A phenylalanine on a loop, ringed by the binder's nonpolar side chains, marks this site on a tRNA methyltransferase from Parageobacillus caldoxylosilyticus. The starting design is an 80-residue minibinder that meets it with two helices. All structures and binding outcomes here are computed predictions, not measurements.

Target: MNFYQQLVQQKLKTITPEELVSYSHDYNIPLTVEQAKKILHIARTNKINVFDPQERKKWVKELAKITSPQVAKKANELFLKFVNKK

Starting binder: HSEEEELKELKRKLRRLRILKLFLQVMMILYMRAKKELEKSGEATEEEVKEVEEMIEFLEELREEVQKEIEKVERKIAEL

Folding the sequences together gives this model.
Amino acid sequence: MNFYQQLVQQKLKTITPEELVSYSHDYNIPLTVEQAKKILHIARTNKINVFDPQERKKWVKELAKITSPQVAKKANELFLKFVNKK
Amino acid sequence: HSEEEELKELKRKLRRLRILKLFLQVMMILYMRAKKELEKSGEATEEEVKEVEEMIEFLEELREEVQKEIEKVERKIAEL
Repeated sequence: MNFYQQLVQQKLKTITPEELVSYSHDYNIPLTVEQAKKILHIARTNKINVFDPQERKKWVKELAKITSPQVAKKANELFLKFVNKK
Repeated sequence: HSEEEELKELKRKLRRLRILKLFLQVMMILYMRAKKELEKSGEATEEEVKEVEEMIEFLEELREEVQKEIEKVERKIAEL
């Protein structure tokens, strides 16, 4: 597991909704406090790590259910592109 | 009949897509913060910083694809 992924996972566990909203303004990614609360709850209860390369086939299947086969295909292509850049 | 069921399904899909978009935005924020911390610590290699930048780029591109799907579903709802 990459060091930066460990930092993200630790921050995900400890960050408050208000702190997340403050960061969102720094990066021009608008979030409300209610949106932050909802997403942090979902992320903390979700057992699938969508950005783990070893879980790629699993999360691509779940993504296809949420979005479409076309979006899932594109997501898989994008992910393989970034993995292969290494 | 059939239109009512189609509308319910489209609204459910739209809700899921919007949640996914918010999740991607939160992950982008967290990776951007991780990049800043790596740069300040002096412990990160150029390769580690580049990997974080590539992950942020992946999240941005995926968010754009999800946004395109949201707009497609919104148009379908407007046509009903």

## Mutant 1

Does the binder with M32→K, A34→V and E51→D retain less affinity than the starting design?

Prediction: No, it holds more, and becomes the running best. In the first helix, V34 rests against target L7, V8 and K11, where alanine offered only glancing contact, and K32 adds target I29 to its contact with Y27. In the second, D51 gains a salt bridge to target K85. No edit can be credited alone.

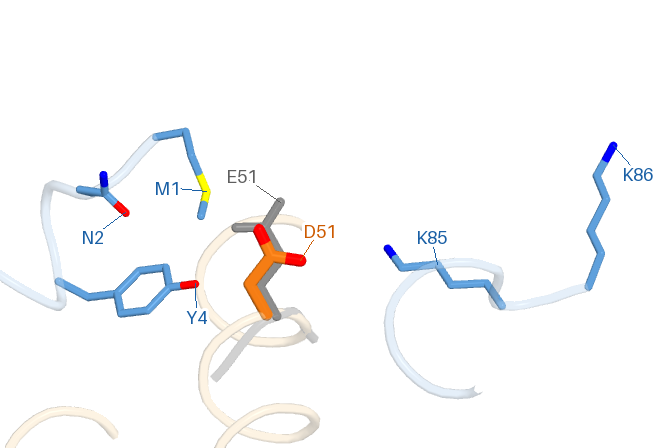
E51→D near target Y4, K85 and K86, with the old side chain gray, the new one orange and target residues blue. Dashes in these pictures mark polar contacts in a single prediction; the text follows the consensus of the predictions, so the two can differ.

## Mutant 2

What happens to affinity when V52→N is introduced?

Prediction: It holds about steady, so the running best stays. Asparagine keeps valine's contact with target Y4 and adds a hydrogen bond, which may only repay the cost of shedding water.

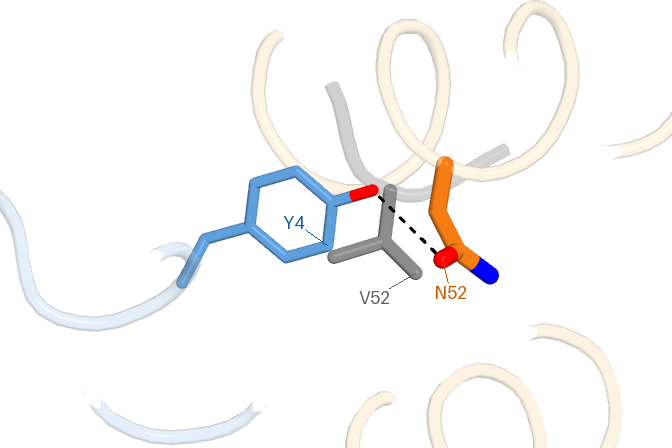
V52→N beside target Y4.

## Mutant 3

Do R33→E, E43→K and E48→D reduce binding?

Prediction: No, binding roughly holds, and the edits are not kept. E33 removes a like-charge pairing with target K11 and hydrogen-bonds to Y27. D48 moves against target Y4, while K43, in the loop, has no lasting contact. These apparent gains bring no net benefit.

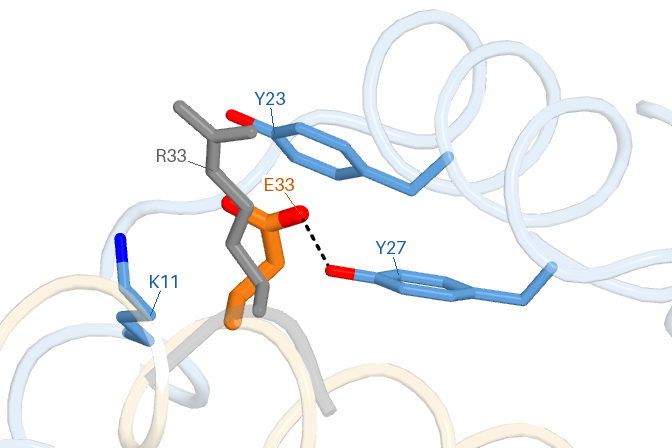
R33→E with target K11, Y23 and Y27.

## Mutant 4

Are E61→Q, L62→K and E65→D a help, a hindrance, or neither?

Prediction: A large hindrance. The second helix loses its contacts from these positions to target L78, F51, A75 and K74, and the binder shifts. A charged lysine in leucine's nonpolar seat is a plausible cause, though it is not tested alone.

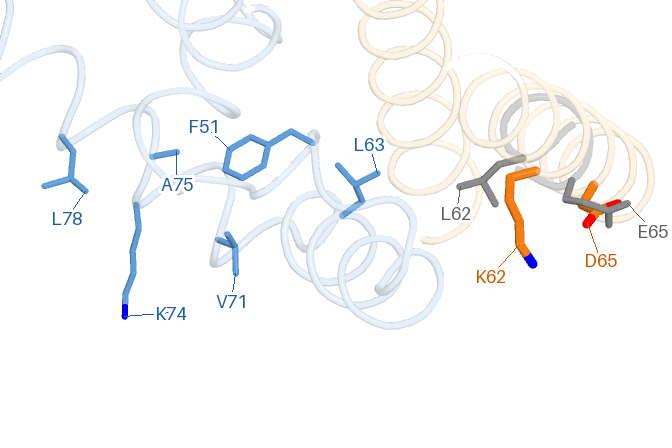
L62→K and E65→D near target F51, K74, A75 and L78.

## Mutant 5

Does the mutant with L30→G, L38→H and D51→N enhance binding?

Prediction: No, it reduces binding sharply, and no reliable bound structure emerges. Beforehand, L30 meets target V8 and L12, L38 meets F3 and L7, and D51 pairs with K85. Losing both leucines and the charge probably removes too much support, and glycine may also loosen the helix.

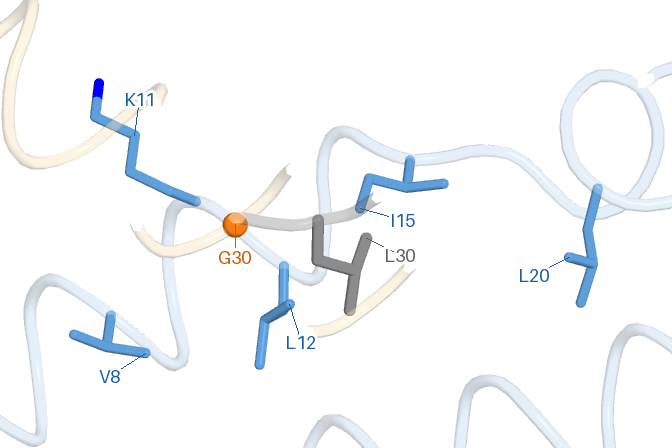
L30→G with target V8, K11, L12, I15 and L20.

## Mutant 6

Does the E43→V mutant retain less affinity than the running best?

Prediction: No, it retains about the same, and the edit is left behind. Either side chain at this loop position only grazes target F3, so its chemistry seems to matter little.

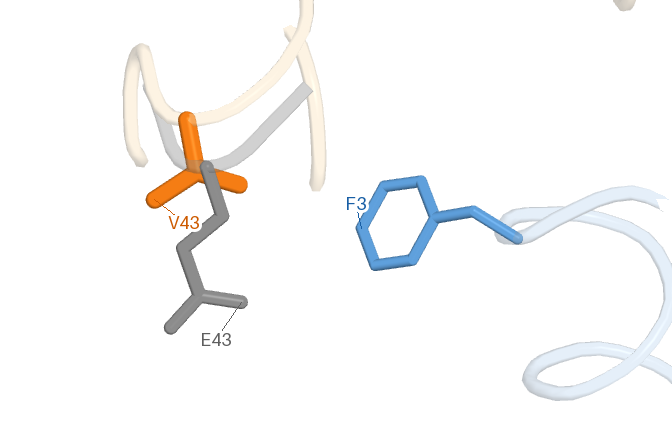
E43→V near target F3.

## Mutant 7

What happens to affinity with I29→L?

Prediction: It falls. Leucine touches the same target residues as isoleucine: L20, Y23, S24, Y27 and I29. Nearby, binder Q25 loses its hydrogen bond to the backbone of target P30. The different branching may disturb the fit, but the contacts give no clear answer.

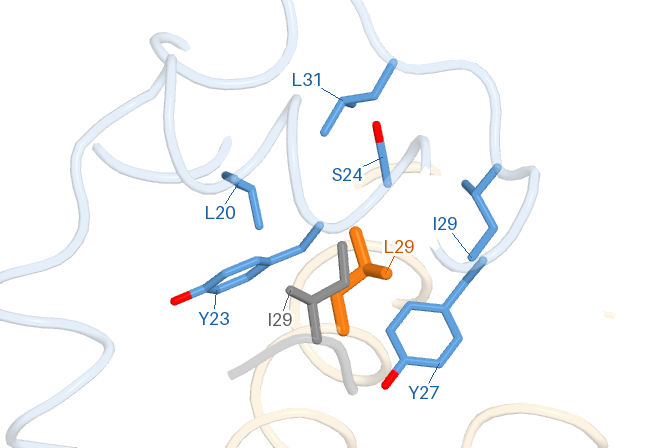
I29→L among target L20, Y23, S24, Y27 and I29.

## Mutant 8

Does L62→F reduce binding?

Prediction: No, it increases it, and this mutant becomes the running best. Phenylalanine keeps leucine's contacts with target F51 and A75 and extends to L63, V71 and L78. The larger ring appears to fill this nonpolar hollow more completely.

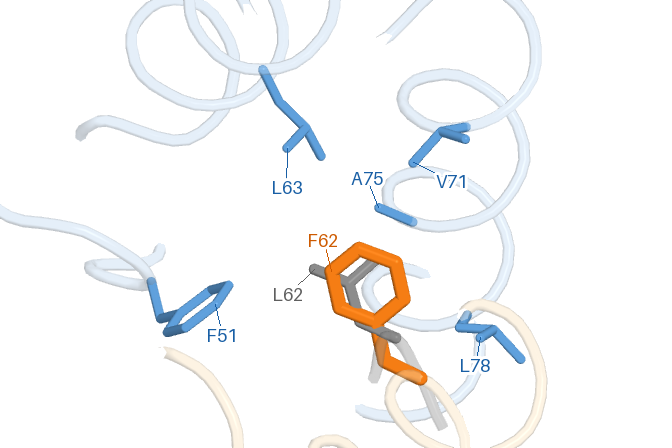
L62→F among target F51, L63, V71, A75 and L78.

## Mutant 9

What is the verdict on I19→T, V34→G and T45→S?

Prediction: A large hindrance. T19 trades nonpolar contact with target K38 for a hydrogen bond, and G34 gives up target L7, V8 and K11. Position 45, in the loop, stays clear of the target. Lost nonpolar surface and a more flexible helix could both contribute.

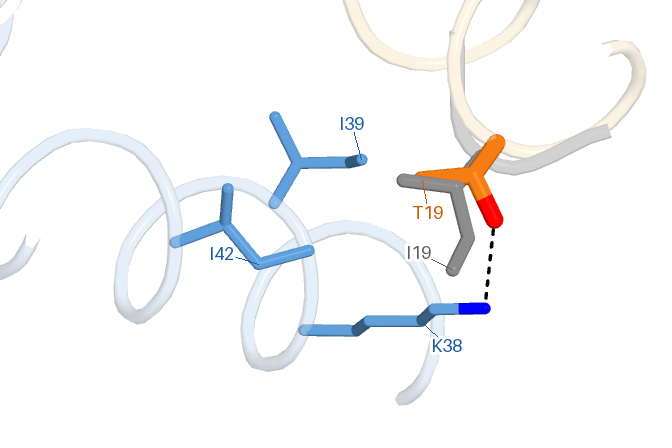
I19→T with target K38, I39 and I42.

## Mutant 10

Does I19→E enhance binding?

Prediction: No, it reduces binding. Glutamate stays against target K38 and adds a salt bridge, but binder Q25 loses its bond to target P30. Together with the threonine mutant, this suggests that lysine's carbon chain is better served here by a nonpolar neighbor.

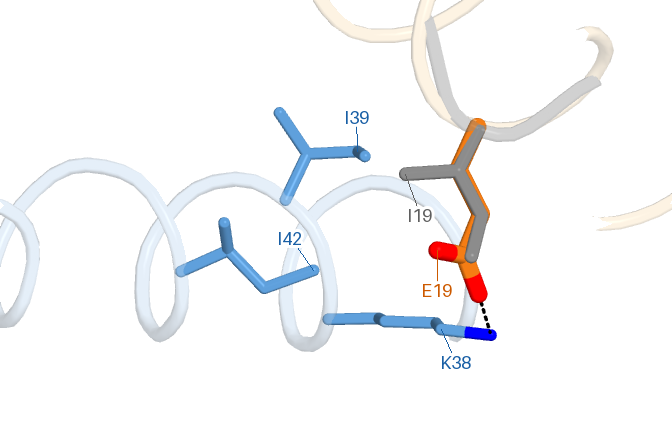
I19→E with target K38, I39 and I42.

## Mutant 11

Does the L22→K mutant retain less affinity?

Prediction: Yes, it retains less. Lysine keeps target I39 and exchanges Q35 for L31 and a hydrogen bond to the P30 backbone. Meanwhile binder F23 and L24 leave target F51, a loss the new bond apparently cannot offset.

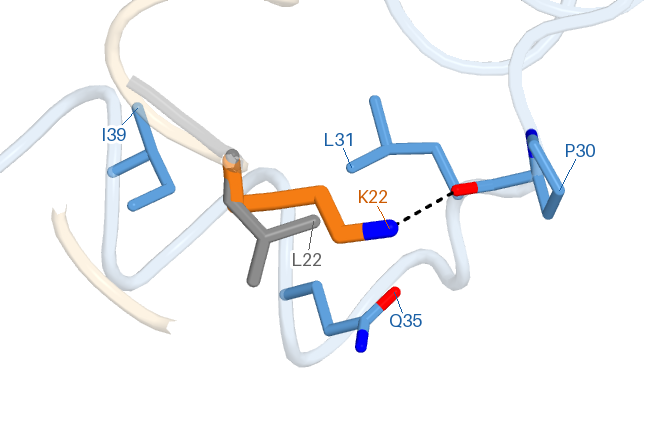
L22→K with target P30, L31, Q35 and I39.

## Mutant 12

What happens to affinity when L20→A, Y31→H and V34→R are introduced?

Prediction: It falls steeply. A20 no longer reaches target L63. H31 keeps target V8 but loses Y4 and Q5, including the hydrogen bond. R34 leaves valine's place against target L7, V8 and K11 for Y4. Each edit sacrifices nonpolar contact, so the blame may be shared.

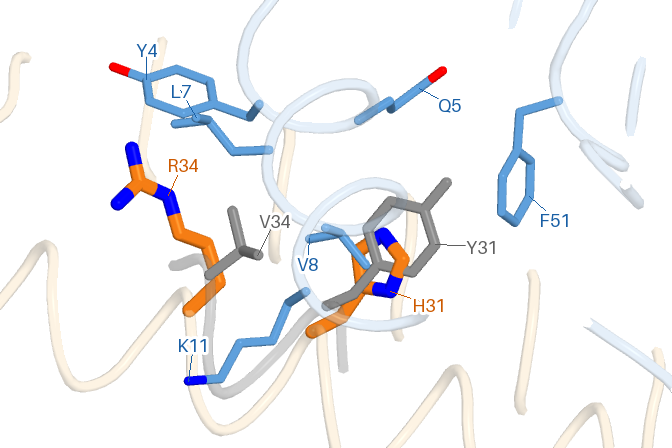
Y31→H and V34→R near target Y4, Q5, L7, V8 and K11.

## Mutant 13

Do M27→A, M28→E and E57→H reduce binding?

Prediction: Yes, greatly. A27 only brushes target F51, which methionine lies against. E28 brings a charge beside nonpolar target I29, and H57 drops the salt bridge to target K85. Any of these could be costly.

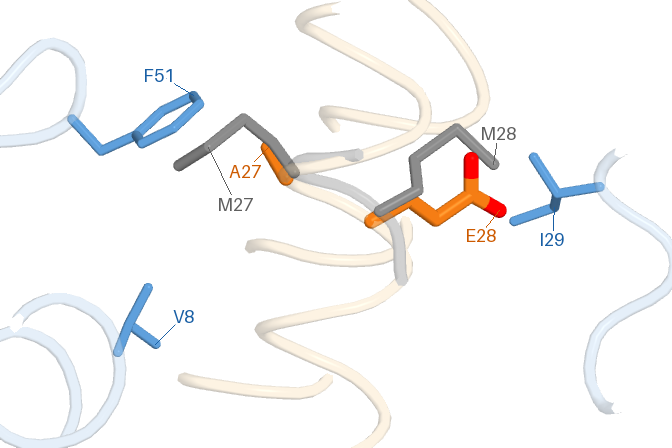
M27→A and M28→E with target V8, I29 and F51.

## Mutant 14

Is V26→Q a help, a hindrance, or neither?

Prediction: A large hindrance. Glutamine keeps valine's contacts with target L20, L31 and I39 and hydrogen-bonds to S24, yet binder F23 and L24 lose target F51. A longer, polar side chain probably fits this tight nonpolar pocket badly and displaces its neighbors.

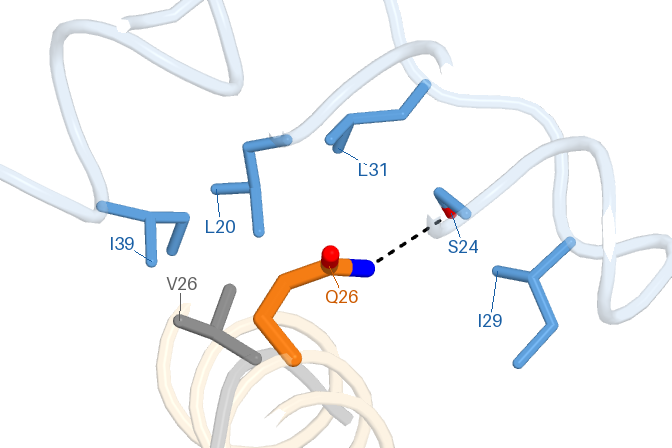
V26→Q among target L20, S24, L31 and I39.

## Mutant 15

Does Y31→W enhance binding?

Prediction: No, it reduces binding. Tryptophan still covers target Y4, Q5 and V8 and also reaches M1, but tyrosine's hydrogen bond to Q5 is gone. The extra surface seems a poor exchange for a well-placed hydroxyl.

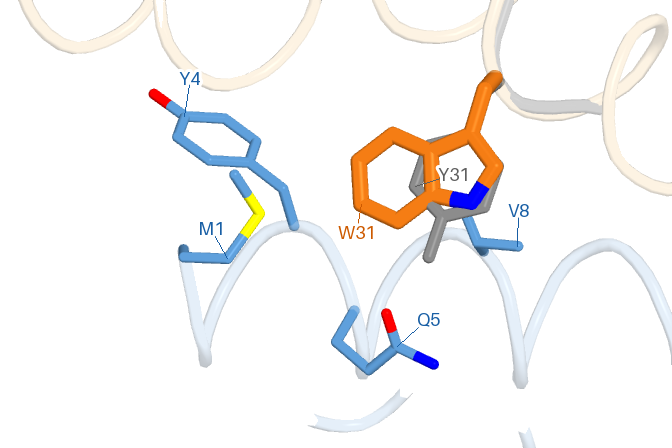
Y31→W with target M1, Y4, Q5 and V8.

## Mutant 16

Does the mutant with K13→L, R33→V and K50→E retain less affinity?

Prediction: No, it holds more, and becomes the running best. L13 meets target T67, which lysine no longer holds. V33 keeps target Y23 and ends the like-charge pairing with K11, while position 50 stays off the interface. Charge relief may help, but mutant 3 also provides it without improving, so the credit is unresolved.

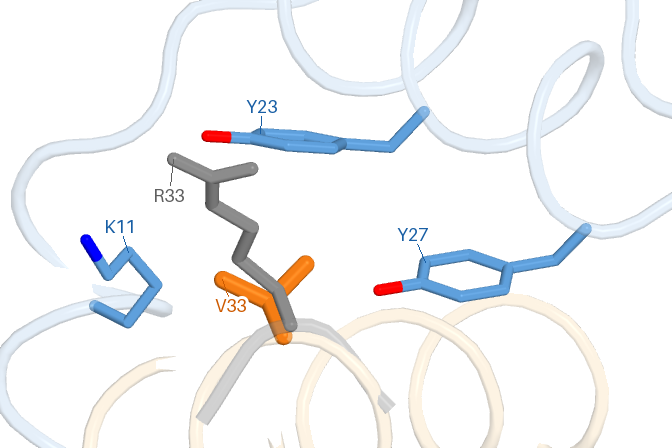
R33→V with target K11, Y23 and Y27.

## Mutant 17

What happens to affinity with Q25→V, Y31→I and E57→L?

Prediction: It falls steeply. V25 keeps target I29 but cannot bond to the P30 backbone. I31 touches target F51 in place of Y4 and V8, losing hydrogen bonds to Q5 and the V50 backbone. L57, like glutamate, rests on target F82. The missing polar anchors are a likely explanation.

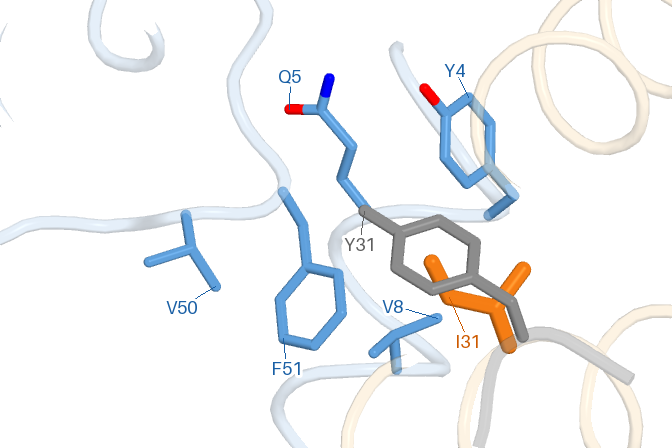
Y31→I with target Y4, Q5, V8, V50 and F51.

## What the target wants

The overall best is mutant 16, which carries K13→L, M32→K, R33→V, A34→V, K50→E, E51→D and L62→F. It is predicted to bind far better than the start, with a confidently modelled interface.

Final binder: HSEEEELKELKRLLRRLRILKLFLQVMMILYKVVKKELEKSGEATEEEVEDVEEMIEFLEEFREEVQKEIEKVERKIAEL

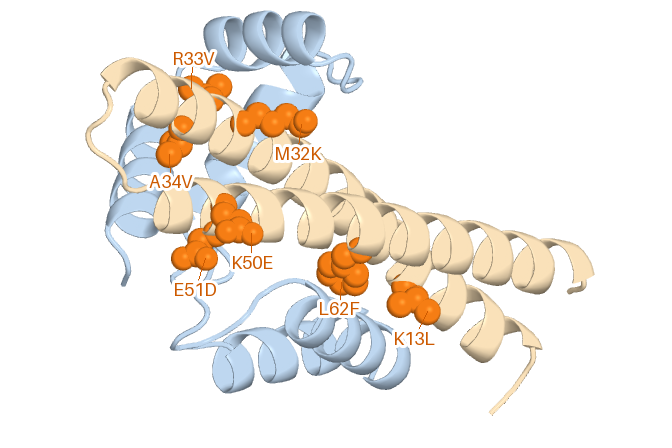
The final complex, with the target pale blue, the binder pale orange and side chains changed from the start as orange spheres.

The predictions favor a closely fitted nonpolar core. Binder F23, L24, M55, F58 and L59 surround target F51, and phenylalanine at 62, the only edit that improves the prediction by itself, fills the hollow by target L63, V71, A75 and L78. Single edits also support keeping binder I19, L22, V26 and I29. Evidence for binder L20, M27, M28, L30, V34 and L38 comes from grouped edits, but likewise points to nonpolar side chains.

The favored polar anchors are binder Y31, bonding to target Q5 and the V50 backbone, and probably Q25, bonding to the target P30 backbone. Binder positions 43 and 52 tolerate the changes tried. The predictions argue against glycine or alanine in place of contacting nonpolar residues, and against polar or charged groups at 19, 22 and 26, even when they add a hydrogen bond or salt bridge.